# A nanobody against a PDZ domain-containing protein

A phenylalanine on a helix marks this site on the target, a PDZ domain-containing protein from Euteleostomi. Around it lie polar helix residues and a leucine-bearing loop.

Target sequence: MSKVIQKKNHWITKVNDCLVIRGACRELNVDLRGGAEHGEFAYIGQVREDAVVYQDGKLCEGELLLEVEGLPVSGLPLYDILNVIKFCKDPVRLKTVRQAGSLEFSPGIDMKPA

Starting nanobody: DVQLVESGGGLVQPGGSLRLSCAASGFTFDYFTMGWFRQAPGKEREFIGTIFPSGGRPWYAVSEKGRFTISRDNSKNTLYLQMNSLRPEDTAVYYCARATRSAPPGEYDYWGQGTLVTVSS

A model of the two together, with the target as the first chain:
Amino acid sequence: MSKVIQKKNHWITKVNDCLVIRGACRELNVDLRGGAEHGEFAYIGQVREDAVVYQDGKLCEGELLLEVEGLPVSGLPLYDILNVIKFCKDPVRLKTVRQAGSLEFSPGIDMKPA
Amino acid sequence: DVQLVESGGGLVQPGGSLRLSCAASGFTFDYFTMGWFRQAPGKEREFIGTIFPSGGRPWYAVSEKGRFTISRDNSKNTLYLQMNSLRPEDTAVYYCARATRSAPPGEYDYWGQGTLVTVSS
Repeated sequence: MSKVIQKKNHWITKVNDCLVIRGACRELNVDLRGGAEHGEFAYIGQVREDAVVYQDGKLCEGELLLEVEGLPVSGLPLYDILNVIKFCKDPVRLKTVRQAGSLEFSPGIDMKPA
Repeated sequence: DVQLVESGGGLVQPGGSLRLSCAASGFTFDYFTMGWFRQAPGKEREFIGTIFPSGGRPWYAVSEKGRFTISRDNSKNTLYLQMNSLRPEDTAVYYCARATRSAPPGEYDYWGQGTLVTVSS
């Protein structure tokens, strides 16, 4: 748990709203991973920091993906989530929550490293 | 042997309503995300929205202020598009399509023949 979490060590999930601009290449420049077909929640993978363009907010690797364009993604396979992103207009709205210290599974104990 | 057949199109006055149907056969309908598209004369095909098999949740690509509603009836292998408060700019051929369940994401591999909706006084 980081020191930032200690000031926000209430188990209140901090939801992050992010607007990403893909431009003409239609590349999000953010990996999405997980999904229901893998028995996982969807989450943010590698962020290409030199290429990603934000209109607002920021994404960090490891954040759980809650919504895409207002669609709750819980229970969706990743290919359905990516389908929605393909047909979004810019900016693409992503709602996320920080996984470390999050209570989405249980208290932070479930997030312990292997 | 995958077939998608749209019906319910026709001539309607502005402000009117239509319900389009898409009868699906030749595959396990319950497993697939389905979508509605339209193409106005001389325009690119436009994505309207999609509906997921799990929970039947729709998602709409454009803000139509709730004028269009996508639904499905898995017991009848049928996809629906309810269109209300129709406007002349809604004139188009409407297509249903089946989303792939694999990479590349966002591809639709089977399409219906389309049904024409004309909104005119």

All structures and binding outcomes here are computed, not measured. Numbering runs sequentially along each chain, without an antibody scheme.

Initially, the binder's framework residues F37 and F47 join W59 and Y108 around target F87. CDR2 covers the target loop from E69 to L76, and T33 in CDR1 hydrogen-bonds to target D80. CDR3 follows the helix past target Y79, L82, N83 and K86. All mutations are in the binder.

## G55->I + A103->S

Introduced into this binder, G55->I + A103->S is a neutral change for predicted binding. Neither position, in CDR2 and CDR3 respectively, touches the target steadily before or after. Binder F52 loses contact with target V84, and binder R57 with target S74 and L76, at no evident cost. The starting design stays.

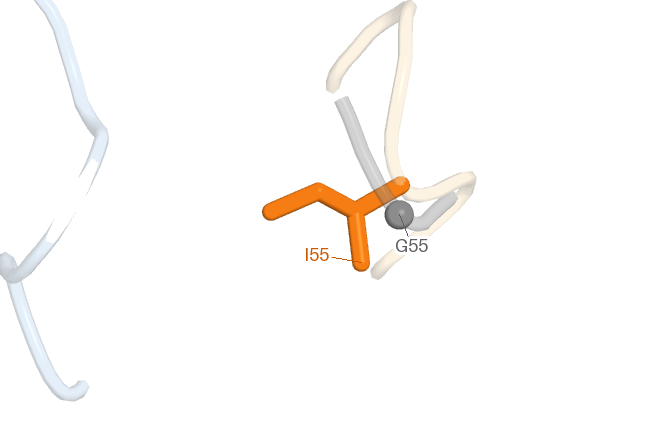
G55->I, old side chain gray and new orange, with no target residue (blue in close-ups) near enough to draw. The close-ups each come from a single predicted structure, whose polar contacts are dashed; the discussion ignores those that don't recur across predictions.

## F52->G

With F52->G, this binder is predicted to grip the target far worse. The CDR2 ring rests against target L71, L76, D80 and V84, and the glycine candidate cannot be placed reliably. Removing the side chain probably leaves this largely hydrophobic patch uncovered.

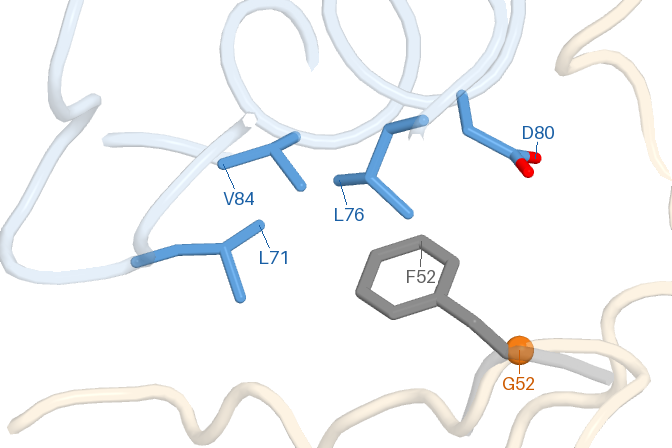
F52->G laid onto the earlier pose, with target L71, L76, D80 and V84.

## P58->E

Variant P58->E behaves as an improved binder in the predictions and becomes the best design so far. Either CDR2 residue only grazes target L71. Nearby, binder R57 gains contact with target L71, while binder F52 loses target V84. The benefit may be indirect, through how the loop settles.

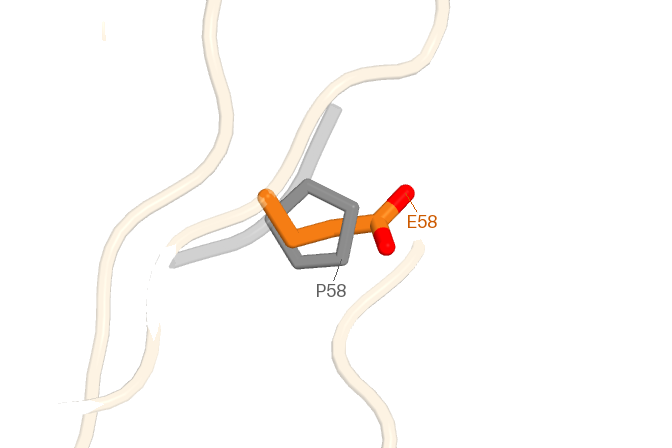
P58->E, with no target residue close enough to draw.

## Y108->V

Y108->V is a large setback for predicted binding. The CDR3 tyrosine hydrogen-bonds to target N83 and lies against both N83 and F87, whereas valine keeps only F87. The backbone of binder G106 picks up a bond to target N83, but binder W59 loses target F87 and C88. The smaller, branched side chain may unsettle the aromatic cluster.

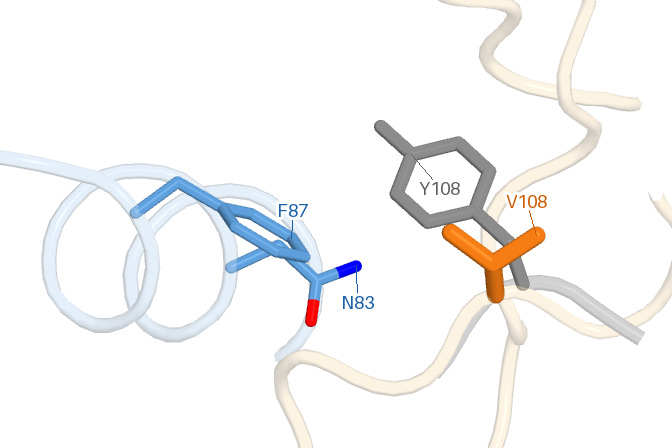
Y108->V with target N83 and F87.

## R57->Y

With R57->Y, the modelled grip is worse. This CDR2 arginine lies along target L71 and L76 and hydrogen-bonds to the backbone of target P72 and S74. Tyrosine retains only the L76 contact, probably because its rigid ring cannot match arginine's reach and multiple donors.

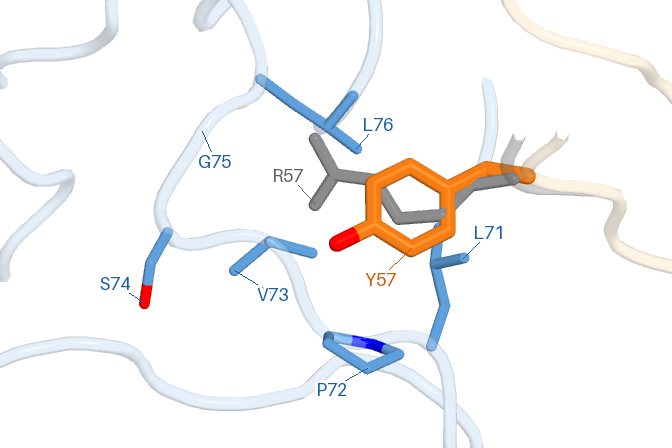
R57->Y beside the target loop from L71 to L76.

## E58->P + R101->P

Variant E58->P + R101->P is predicted to be a badly compromised binder. Binder position 58 loses its faint touch on target L71, while CDR3 position 101 still meets target Y79. The first mutation undoes an earlier gain and the second may constrain CDR3, but its share of the loss is unknown.

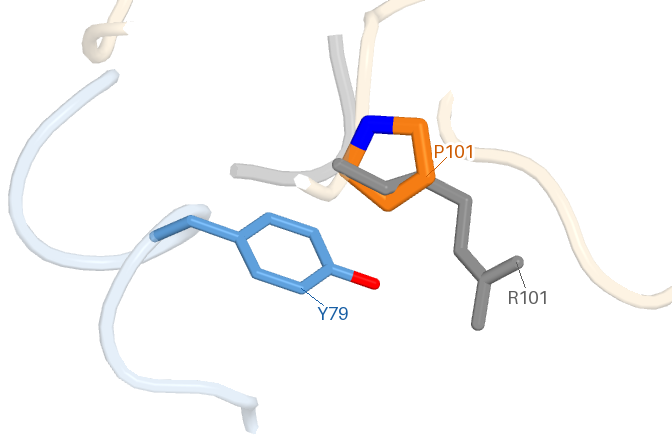
R101->P with target Y79.

## F52->L

Introduced into this binder, F52->L is a major setback for computed binding. Leucine keeps target L76 but loses L71 and D80, and a new contact between binder P105 and target Y79 does not compensate. Together with the glycine result, this suggests that the patch needs a broad ring as well as hydrophobicity.

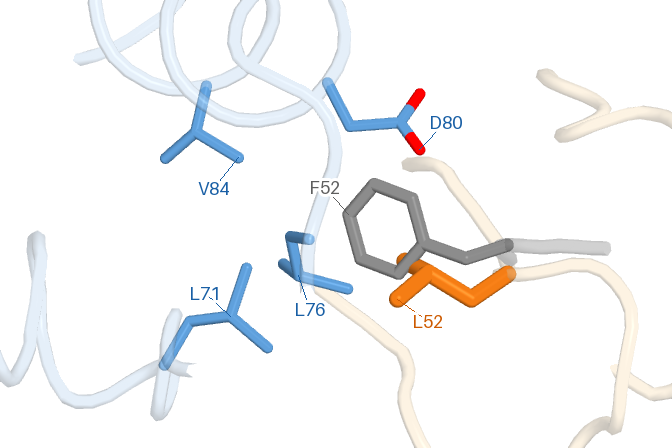
F52->L with target L71, L76, D80 and V84.

## W59->I + P105->W

With W59->I + P105->W, the binder is expected to grip far worse. Beforehand, W59 in CDR2 hydrogen-bonds to the backbone of target E69 and contacts E69, V84, F87 and C88, while P105 in CDR3 meets target L82. The candidate has no dependable bound structure, so the effects of lost packing and added bulk cannot be separated.

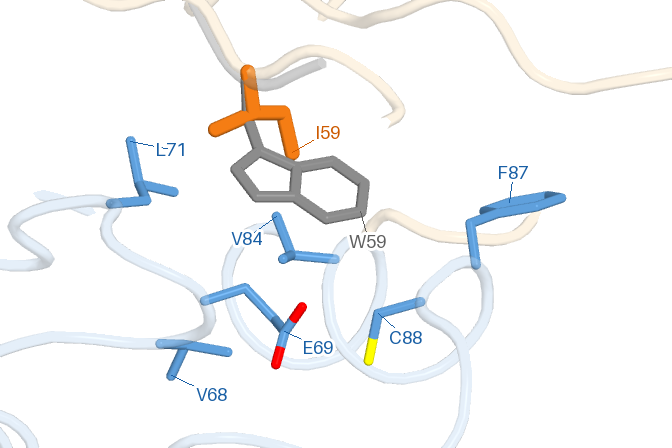
W59->I laid onto the earlier pose, with target residues including E69, V84, F87 and C88.

## E58->V

Variant E58->V is computed to be about equivalent to the best design so far. Valine skims target L71 just as glutamate does, which suggests that a negative charge is not needed here. The binder keeps E58.

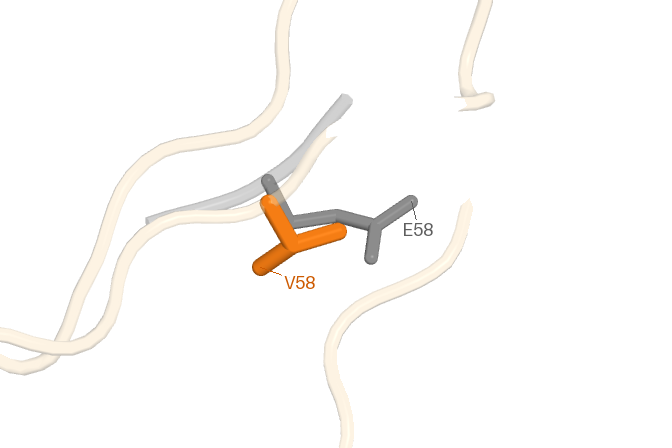
E58->V, with no target residue in drawing range.

## G55->I + R101->A

G55->I + R101->A is a setback for predicted binding. Binder position 55 stays off the target, and A101 still touches target Y79, so the contacts do not explain it. G55->I was tolerated in an earlier pair, which hints at the lost arginine, but neither mutation is tested alone.

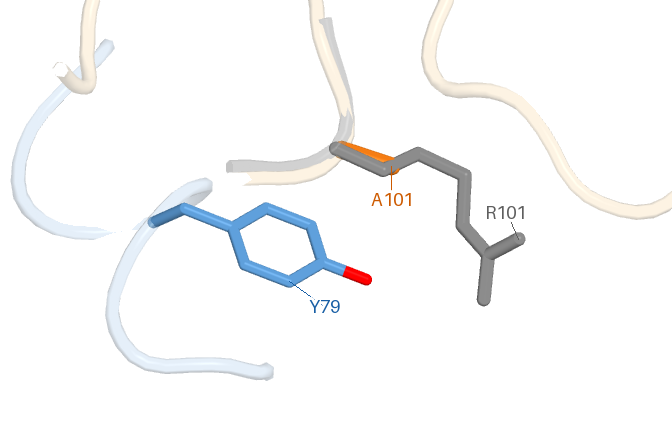
R101->A with target Y79.

## E58->Y

With E58->Y, the predicted grip weakens. The marginal contact with target L71 persists and offers no explanation. Since glutamate and valine both fare better than proline or tyrosine, this position may influence the shape of CDR2.

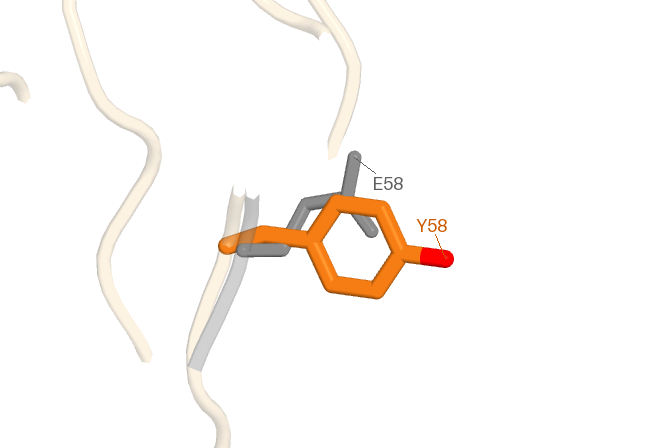
E58->Y, with no target residue near enough to show.

## T33->R

Variant T33->R behaves as a severely compromised binder in the predictions. The CDR1 threonine sits against target D80 and hydrogen-bonds to it, while the arginine candidate yields no trustworthy placement. Although its charge complements aspartate, arginine is probably too long for this space.

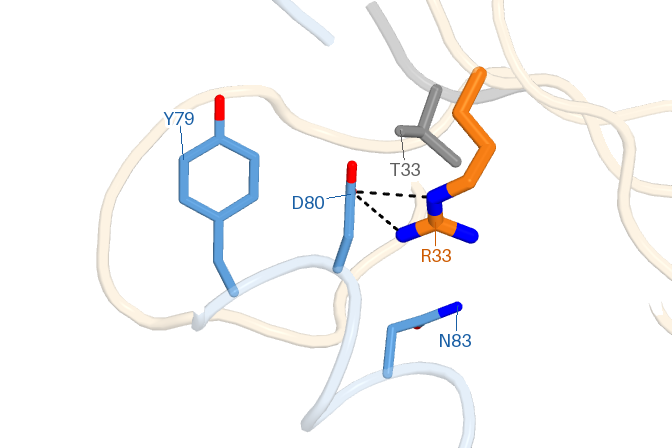
T33->R with target Y79, D80 and N83.

## A99->D

Introduced into CDR3, A99->D is a setback for modelled binding. Alanine only brushes target N83. Aspartate forms a hydrogen bond to it but also brings a negative charge close to target D80, and that repulsion likely outweighs the new bond.

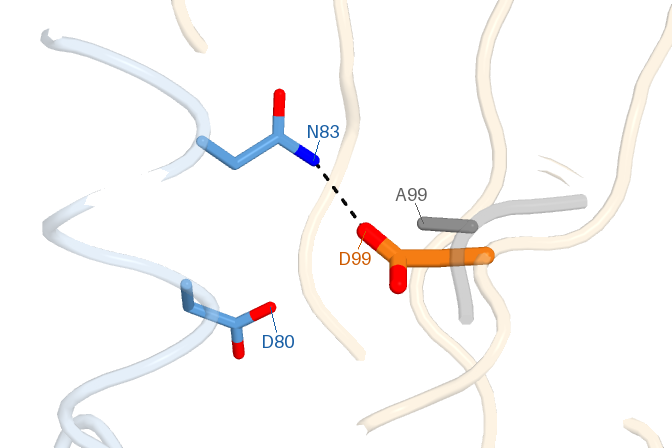
A99->D with target D80 and N83.

## W59->L

With W59->L, this binder is predicted to hold the target far less well. Tryptophan spans target E69, V84, F87 and C88, and with leucine no reliable complex emerges. A smaller aliphatic side chain apparently cannot replace the broad indole, which also fits the earlier pair containing isoleucine.

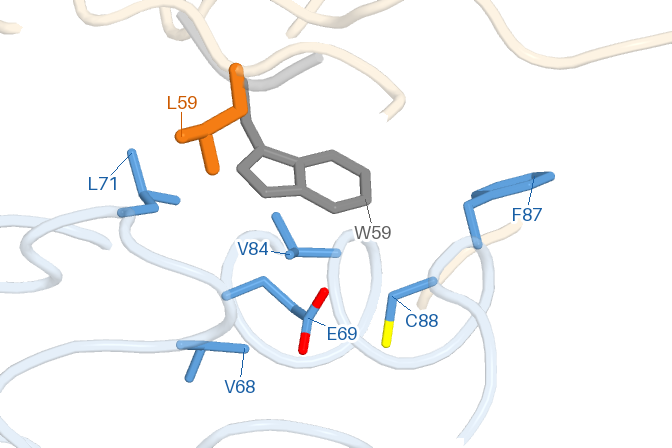
W59->L laid onto the earlier pose, with target residues including E69, V84, F87 and C88.

## G106->N

Variant G106->N roughly matches the best design so far in predicted binding and is not kept. The CDR3 glycine lightly touches target N83, K86 and F87, whereas asparagine makes no lasting contact. Binder E107 gains packing against target K86, perhaps offsetting that small loss.

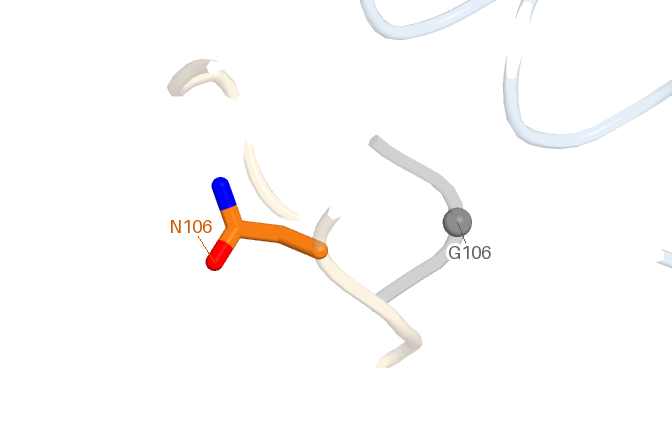
G106->N with the old binder laid onto the new pose and no target residue close enough to draw.

## P53->E

P53->E is a neutral change for computed binding. The CDR2 proline hardly reaches target D80, and glutamate has no steady partner, so its charge presumably stays clear of that aspartate. The binder retains P53.

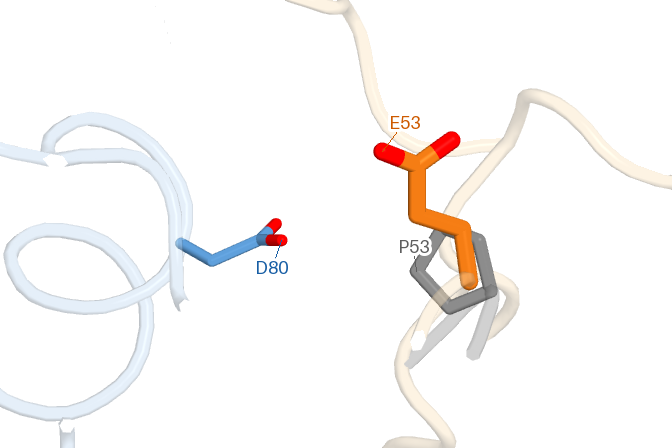
P53->E with target D80.

## E107->I + Y108->H

With E107->I + Y108->H, the binder is predicted to grip better, and both CDR3 mutations carry forward. Position 107 gives up its salt bridge to target K86 and gains no steady contact. Histidine loses the bond and packing with target N83 but stays against F87.

These losses do not explain the gain, and neither mutation can be credited alone. Both histidine and valine lack the N83 bond, so valine's poor showing may instead reflect its missing ring.

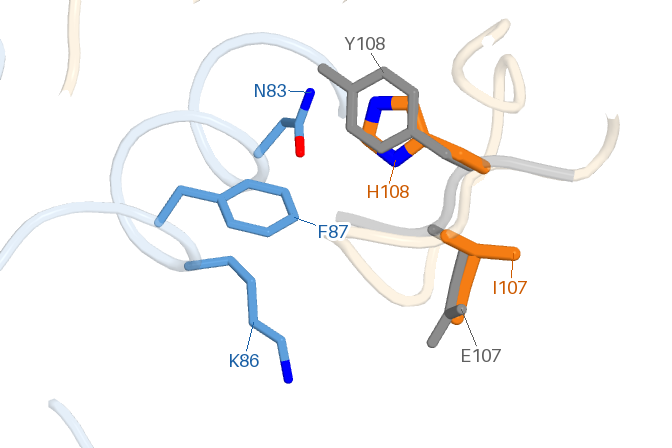
E107->I + Y108->H with target N83, K86 and F87.

## P105->G

Variant P105->G is modelled as an improved binder and is kept. Proline's packing against target L82 gives way to glancing contacts with Y79, L82, N83 and K86, and the backbone of binder G106 gains a hydrogen bond to target K86. Glycine's flexibility may let CDR3 adopt the shape this bond requires.

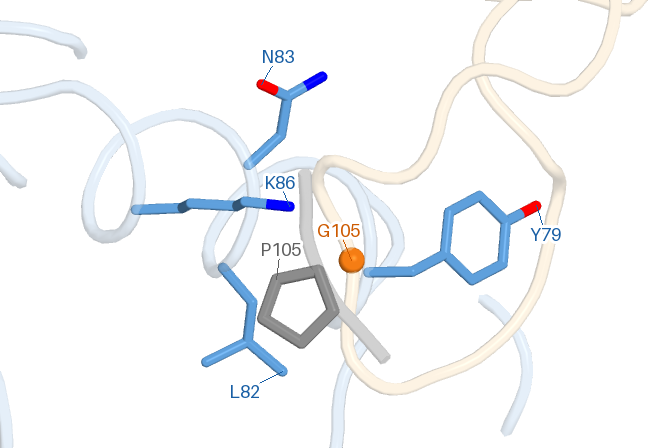
P105->G with target Y79, L82, N83 and K86.

## The final design and what the target wants

The best design overall carries P58->E + P105->G + E107->I + Y108->H. It is predicted to bind far better than the start, with a confidently modelled interface.

Final sequence: DVQLVESGGGLVQPGGSLRLSCAASGFTFDYFTMGWFRQAPGKEREFIGTIFPSGGREWYAVSEKGRFTISRDNSKNTLYLQMNSLRPEDTAVYYCARATRSAPGGIHDYWGQGTLVTVSS

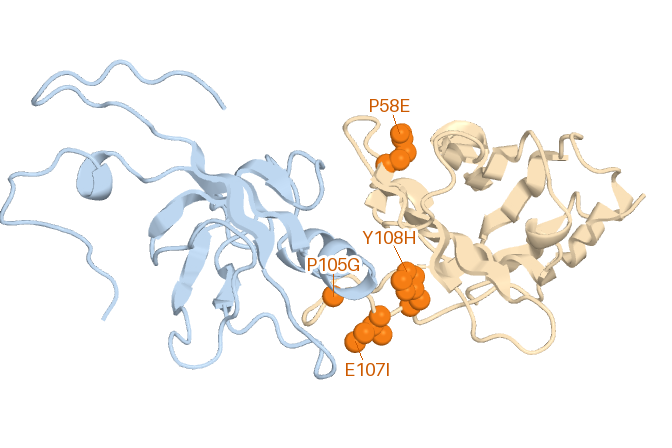
The final complex, target pale blue and binder pale orange, with side chains that differ from the start as orange spheres.

The predictions favor aromatic cover for the target's hydrophobic surface. Binder F37, F47, W59 and a ring at 108 surround target F87, while binder F52 covers target L71 and L76. For polar contacts, they favor a small hydrogen-bonding residue at binder position 33 facing target D80, and arginine at 57 reaching the backbone of target P72 and S74. Keeping binder R101 against target Y79 also looks preferable, though that evidence comes only from paired mutations.

Around this core, the predictions favor glutamate or valine at binder position 58 and glycine at 105, and they do not require a salt bridge to target K86. They disfavor smaller, non-aromatic side chains at binder positions 52, 59 and 108, tyrosine at 57 or 58, arginine at 33, and an acidic residue at 99 beside target D80.